Editing a nanobody against a DUF2442 protein

The target is a bacterial DUF2442 domain-containing protein, or one domain of it: MLRGQLPTSALAKSVAFDDSMMHVTLIDGRVISVPILWFPLLRDATSEQRKKYEIGGGGISLHWEDIDEDISVAGLMAGADMNSL

The starting nanobody, numbered sequentially along its chain, is: QVQLQESGGGLVQAGGSLRLSCAASGRTDSLDSMGWFRQAPGKEREFVAAILLSDGRTYDADSVKGRFAISRDNAKNTVYLQMNSLKPEDTAVYYCAAPRPLESSRFSGFITYWGQGTQVTVSS

The predicted pose of the binder on its target:
């Protein structure tokens, strides 16, 4: 019910990593960038483990089976919102 | 719940140094890391450096590696950014940030606490 209203604007297309940041590209072209260290399981994972993700629910969630990490894309966008300044 | 207050900004000549401080207050026991971002006019906010509060591991952006050093004083709930060999392109508002992890049975997440920012201006 309420869950169906959140994903229409925050749907992931892909995930990329550099040395310090995770970059989540949304279907609408926006990119959410957050420090890797803010997610302990990803922080402590190898580069190979970080690359092995699955996008769930048409872009609603990100899952890393090998490290048991699950991230809500809507939650990621809300937590990373830098415009509150 | 958590308040972050930056200090130490100012005007400095290229090649100079500044030390920024960020003091955390309120419910600080939930913080696991703290860090610095910066934003120059007309540019996206960019990561500068961060430190894990539990063990002191640090992470630096390539643009500042070797010139900036982040450190902590856990007793004061304060992190510092020592900025050396400053360049005009380091001119920006510097923001302290602290993520608070959200624990749920379904998803990992966080809330980001931000300071109000402190201006650093490097003149040539």
């Amino acid at each position: 019910m309420l869950r169906g209203q959140l994903p229409t604007s925050a749907l992931a297309k892909s995930v990329a990593f550099d040395d310090s940041m995770m970059h989540v590209t949304l279907i609408d072209g926006r990119v959410i960038s957050v420090p890797i260290l803010w997610f302990p399981l990803l922080r402590d994972a190898t580069s190979e483990q970080r690359k092995k993700y699955e996008i769930g629910g048409g872009g609603i969630s990100l899952h890393w089976e090998d490290i048991d990490e699950d991230i809500s894309v809507a939650g990621l966008m809300a937590g990373a919102d830098m415009n509150s300044l | 719940q958590v308040q972050l207050q930056e200090s130490g900004g100012g005007l400095v000549q290229a090649g100079g140094s500044l030390r920024l401080s960020c003091a955390a207050s309120g419910r600080t026991d939930s913080l696991d890391s703290m860090g610095w971002f910066r934003q120059a006019p007309g540019k996206e906010r960019e990561f500068v450096a961060a430190i894990l509060l539990s063990d002191g591991r640090t992470y630096d952006a390539d643009s500042v590696k070797g010139r900036f050093a982040i450190s902590r004083d856990n007793a004061k709930n304060t992190v510092y950014l020592q900025m050396n060999s400053l360049k005009p392109e380091d001119t920006a508002v510097y923001y302290c940030a602290a993520p608070r992890p959200l624990e749920s049975s379904r998803f990992s997440g966080f809330i980001t606490y931000w300071g109000q920012g402190t201006q650093v201006t490097v003149s040539s």

All structures and binding changes here are computed predictions, not measurements.

Is the Phe110Ile mutant predicted to bind more tightly than the starting design, our parent sequence? No, less tightly. In CDR3, Phe110 lies against the target's Val34, Trp38, Phe39, Leu76, Gly79 and Ala80. With isoleucine, the binder cannot be placed reliably. This nonpolar patch probably needs a broad ring as well as hydrophobicity.

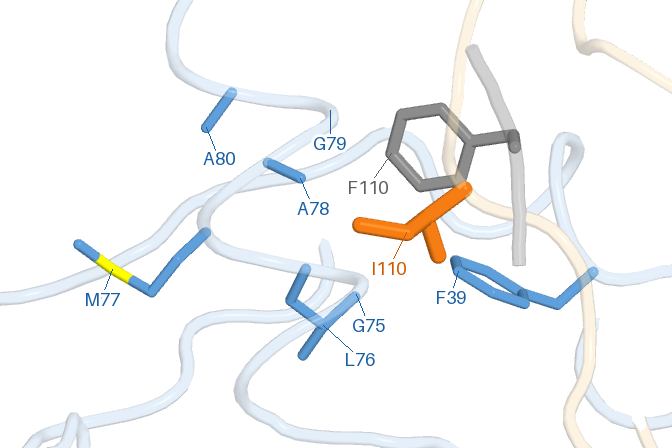
Phe110Ile near the target's Phe39, Leu76, Gly79 and Ala80, with the old side chain gray, the new one orange and target residues blue. The close-ups each come from a single predicted structure, whose polar contacts are dashed; the description keeps to bonds found in a majority of the models.

Does the Leu52Phe, Arg57Leu mutant retain less predicted affinity than the parent sequence? Yes, it retains less. In CDR2, Leu52 rests on the target's Arg43, while Arg57 forms a salt bridge with the target's Asp44, despite the like charge of Arg43 nearby. The mutant's position is uncertain, and either the added bulk or the lost salt bridge could be responsible.

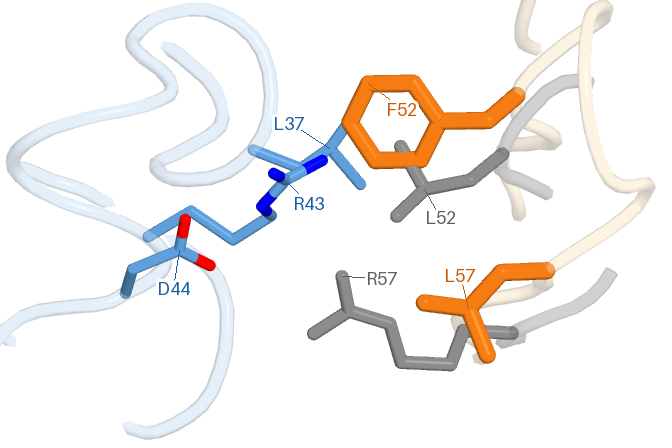
Leu52Phe and Arg57Leu with the target's Leu37, Arg43 and Asp44.

Can the Ser108Val, Thr112Asn mutant out-bind the parent sequence? No, it is predicted to fall short. In CDR3, Ser108 touches the target's Phe39, hydrogen-bonds to Glu69 and pairs backbones with Asp70. The binder's Thr112 meets the target's Trp38 and hydrogen-bonds to the Gly79 backbone. No dependable complex emerges for the mutant. Valine lacks serine's hydroxyl, but the two edits cannot be judged separately.

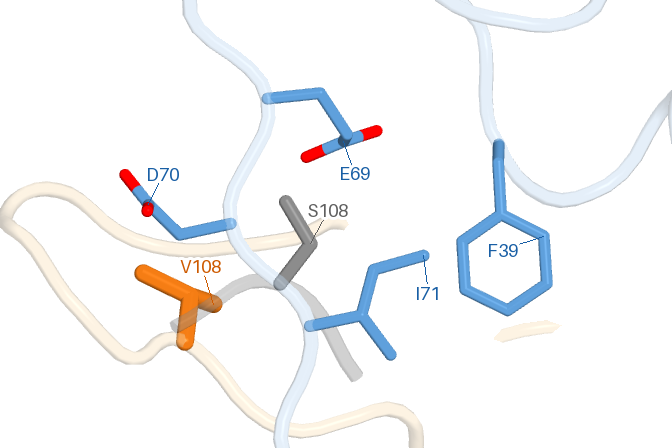
Ser108Val with the target's Phe39, Glu69, Asp70 and Ile71.

Is the Arg100Thr, Thr112Val mutant expected to bind more tightly than the parent sequence? Yes, more tightly. CDR3 position 100 has no consistent target contact before or after. Val112 still meets the target's Trp38 but gives up the hydrogen bond to Gly79, and the binder's framework Phe47 gains contact with the target's Leu37. This comparison alone cannot credit either edit. Both carry forward into the parent sequence.

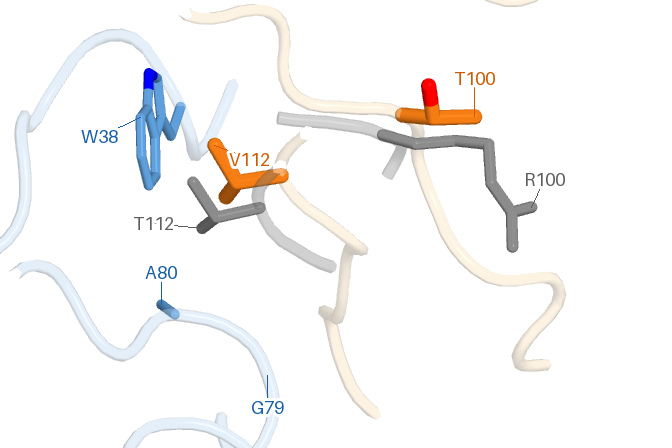
Arg100Thr and Thr112Val with the target's Trp38, Gly79 and Ala80.

Does the Val112Thr mutant retain less predicted affinity than the parent sequence? No, it retains about the same. Threonine keeps the contact with the target's Trp38 and restores the bond to Gly79. In the framework, Arg45 gains a hydrogen bond to the target's Ala80 backbone, and Phe47 reaches the target's Pro35. Valine and threonine have similar shapes, so fit seems to matter more here than the hydroxyl. The tie points to Arg100Thr as the source of the earlier gain, though contacts do not explain it. Val112 stays.

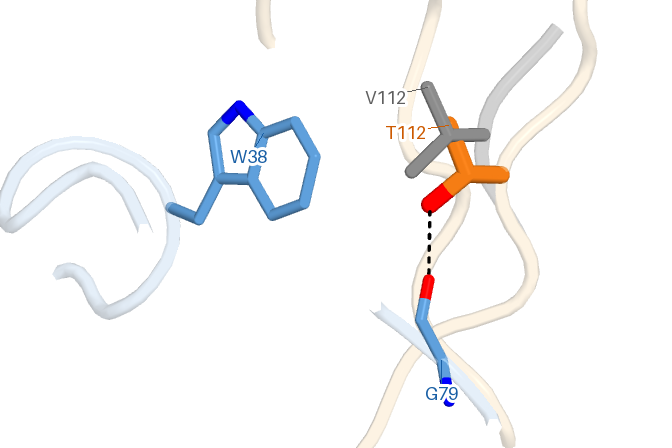
Val112Thr with the target's Trp38 and Gly79.

Can the Asp32Trp mutant out-bind the parent sequence? No, it falls far short in the prediction. Asp32, in CDR1, forms a salt bridge with the target's Arg43. Tryptophan replaces that small charged partner with a bulky neutral ring, and the binder's placement becomes unreliable. Lost charge pairing, crowding or both are plausible causes.

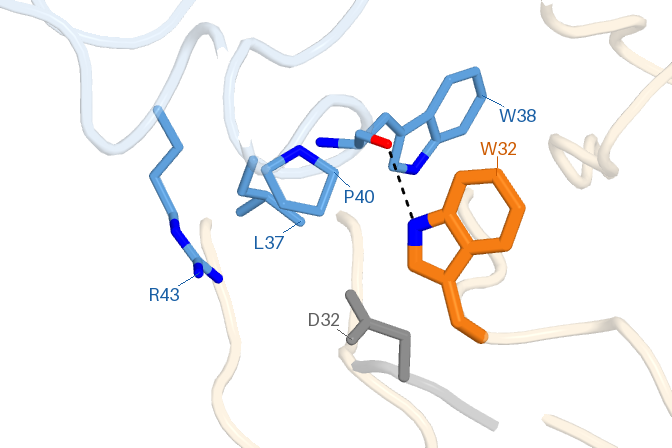
Asp32Trp with the target's Leu37, Trp38, Pro40 and Arg43.

Is the Tyr59Arg mutant predicted to bind more tightly than the parent sequence? No, less tightly. In CDR2, Tyr59 lies against the target's Leu37 and Arg43. Arginine keeps Leu37 and hydrogen-bonds to the target's Asp19 backbone, but leaves Arg43 and approaches the target's positive Arg50. The binder's Phe47 and Ala50 lose the target's Leu37, while its Leu52 gains that contact and Phe47 reaches the target's Pro35. The new bond apparently cannot offset repulsion and the loss of tyrosine's fit.

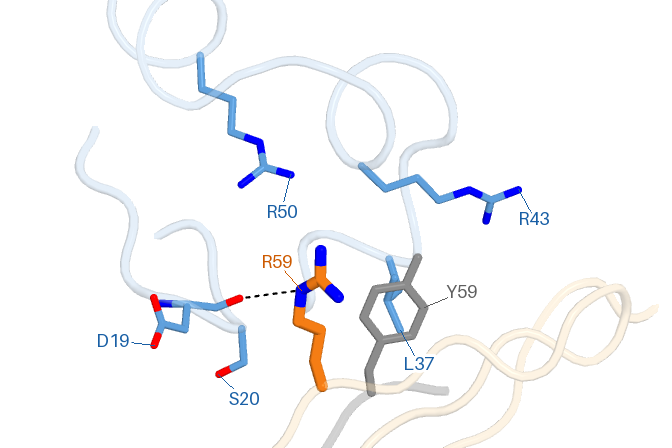
Tyr59Arg with the target's Asp19, Leu37, Arg43 and Arg50.

Does the Phe110Lys mutant retain less predicted affinity than the parent sequence? Yes, far less. Phe110 here contacts the target's Trp38, Phe39, Gly79 and Ala80, whereas the lysine mutant finds no convincing arrangement. Lysine lacks the ring, as isoleucine does, and would also bring a charge into nonpolar surroundings, which is likely costly.

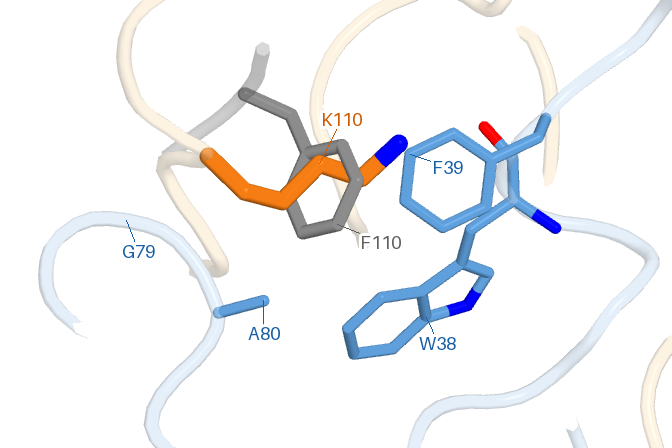
Phe110Lys laid onto the earlier design's pose, with the target's Trp38, Phe39, Gly79 and Ala80.

Can the Val112His mutant out-bind the parent sequence? No, it is expected to fall far short. Val112 sits against the target's Trp38, and with histidine the complex is uncertain. Since threonine and valine both suit this spot, it probably wants a compact, beta-branched side chain and has little room for a ring.

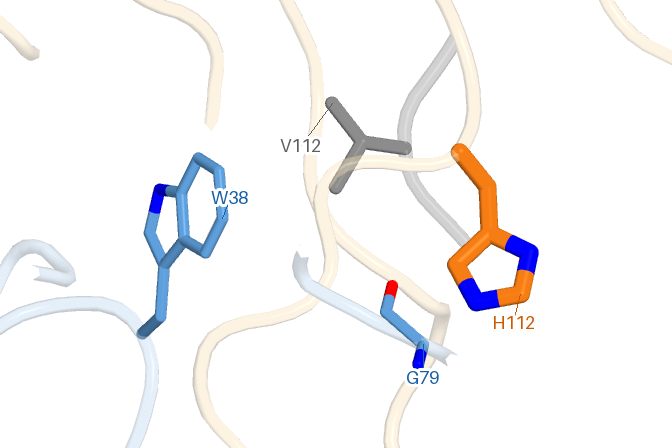
Val112His laid onto the earlier design's pose, with the target's Trp38 and Gly79.

Does the Tyr59His mutant bind more tightly than the parent sequence? No, far less tightly, by prediction. No trustworthy placement shows what replaces tyrosine's contacts with the target's Leu37 and Arg43. Histidine is aromatic but smaller and more polar. Taken with the arginine result, this suggests that tyrosine's broad ring matters.

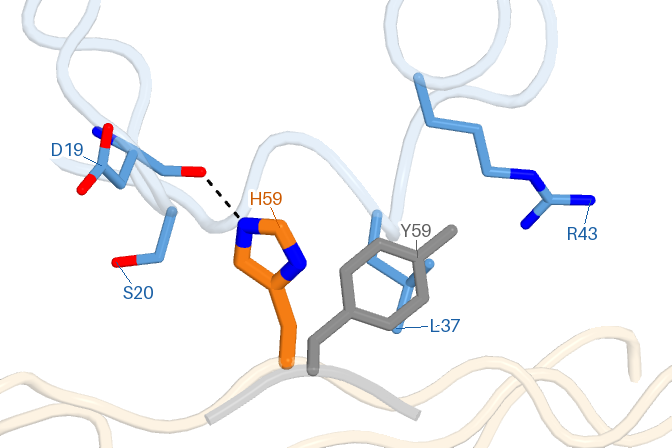
Tyr59His with the target's Asp19, Ser20, Leu37 and Arg43.

Does the Leu52Val, Phe110Pro mutant retain less predicted affinity than the parent sequence? Yes, it retains far less, and its position on the target is unresolved. Valine shortens the side chain that meets the target's Arg43. Proline removes the ring beside the target's Trp38 and Phe39 and constrains the CDR3 backbone. The other edits at 110 make proline a suspect, but neither edit is isolated.

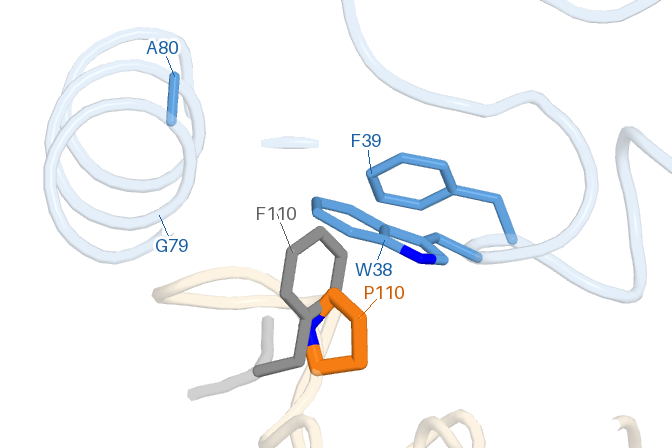
Phe110Pro with the target's Trp38, Phe39, Gly79 and Ala80.

Can the Arg106Gly mutant out-bind the parent sequence? Yes, it is predicted to. This CDR3 position only grazes the target's Asp70 with either residue, and the binder's Trp114 loses contact with the target's Met82. These contacts do not explain the gain, although glycine might let the loop settle more easily. Gly106 joins the parent sequence.

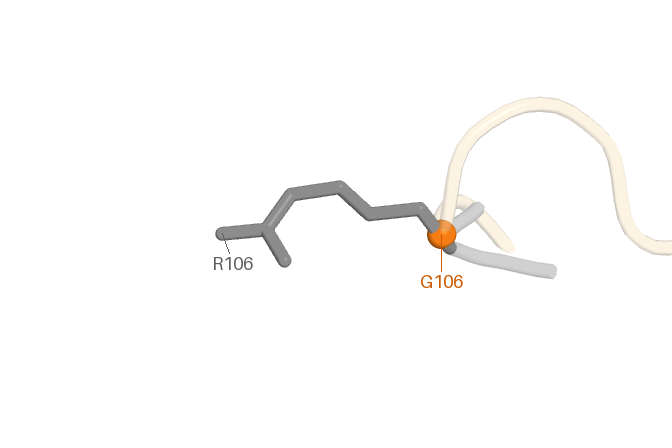
Arg106Gly, with no target residue close enough to be drawn.

Is the Ala97Glu mutant expected to bind more tightly than the parent sequence? No, less tightly. Ala97, at the base of CDR3, makes no lasting target contact, while glutamate reaches the target's Trp38. The binder's Phe47 and Trp114 pick up the target's Pro35 and Met82 respectively, but its Phe110 loses the target's Val34. Added contact need not help: a charge against a largely nonpolar ring probably costs more than it returns.

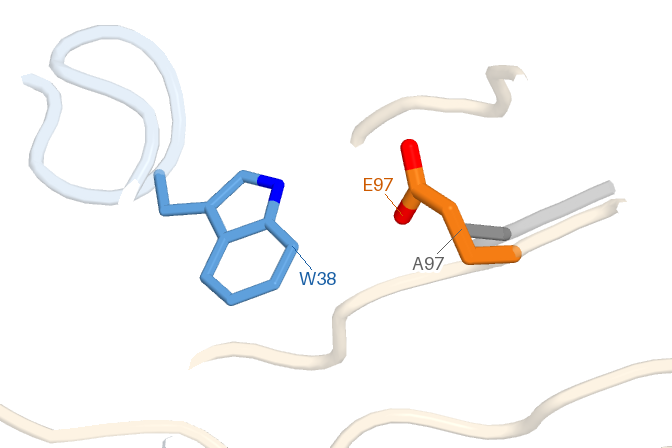
Ala97Glu with the target's Trp38.

Does the Pro99Val mutant retain less predicted affinity than the parent sequence? No, it holds more. Both residues meet the target's Trp38 from CDR3. With valine, the binder's Pro101 gains contact with the target's Pro40, and its framework Tyr95 with the target's Leu85. Valine may keep the nonpolar fit while freeing the backbone to seat the loop better. Val99 enters the parent sequence.

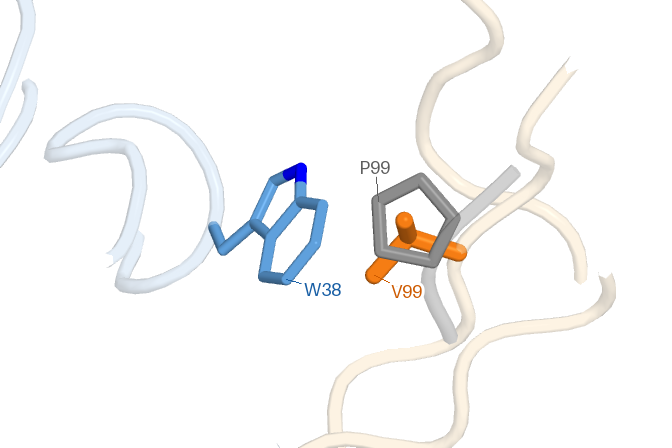
Pro99Val with the target's Trp38.

Can the Phe107Ser mutant out-bind the parent sequence? No, it falls short in the prediction. Phe107, in CDR3, spreads over the target's strand residues Ser61, Asp70, Ile71 and Ser72. Serine only brushes the last three. Even this fairly polar surface seems to reward a large side chain that covers it.

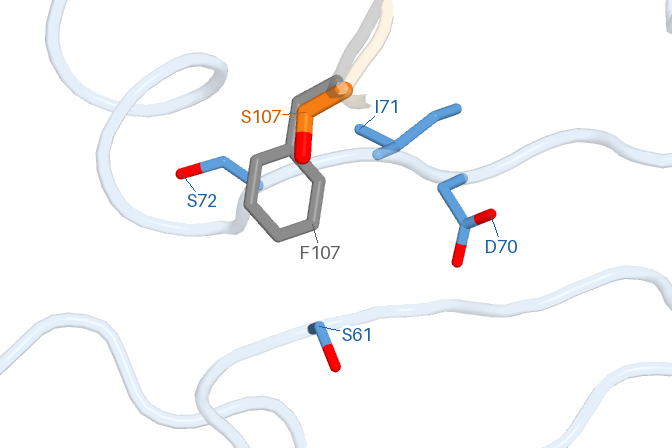
Phe107Ser with the target's Ser61, Asp70, Ile71 and Ser72.

Is the Ala50Ile mutant predicted to bind more tightly than the parent sequence? No, far less tightly. Both residues touch the target's Leu37 from CDR2, but with isoleucine the binder's Phe47 loses that same leucine and its Tyr59 loses the target's Arg43. The extra bulk probably pushes these neighbours away from their partners.

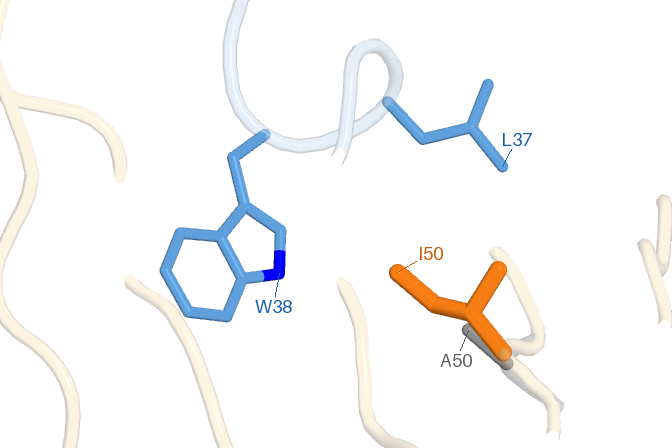
Ala50Ile with the target's Leu37 and Trp38.

The best design overall carries Pro99Val, Arg100Thr, Arg106Gly and Thr112Val. It has a confidently modelled interface and is predicted to bind far better than the starting design.

Its sequence is: QVQLQESGGGLVQAGGSLRLSCAASGRTDSLDSMGWFRQAPGKEREFVAAILLSDGRTYDADSVKGRFAISRDNAKNTVYLQMNSLKPEDTAVYYCAAVTPLESSGFSGFIVYWGQGTQVTVSS

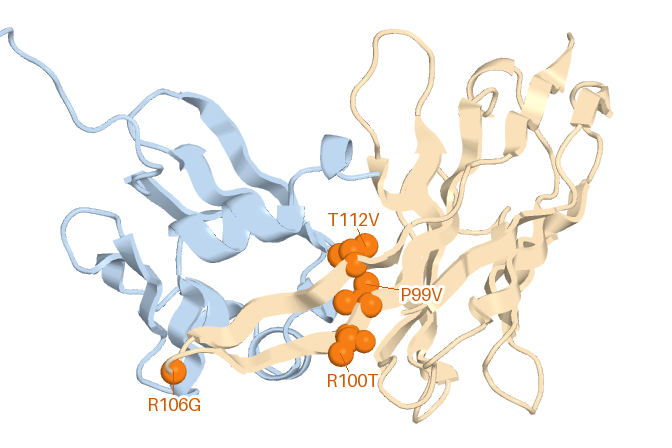
The whole final complex, with the target pale blue, the binder pale orange and side chains that differ from the start as orange spheres.

The predictions favor a close, nonpolar fit around the target's Trp38, supplied by the binder's Phe37, Val99, Phe110 and a compact valine or threonine at 112. Around the target's Leu37, they favor a small Ala50 alongside the binder's Phe47 and Tyr59. Along the target's strand from Glu69 to Ser72, they favor the binder's broad Phe107, with Ser108 supplying hydrogen bonds. The binder's Asp32 pairs with the target's Arg43 and its Arg57 with the target's Asp44, though Arg57 and Ser108 are changed only alongside other edits.

Away from close contact, the predictions prefer threonine at binder position 100 and glycine at 106 to arginine, for reasons that remain unclear. They disfavor replacing the binder's aromatic rings at 59, 107 and 110, adding bulk at 32, 50 or 112, and placing a charge against the target's Trp38.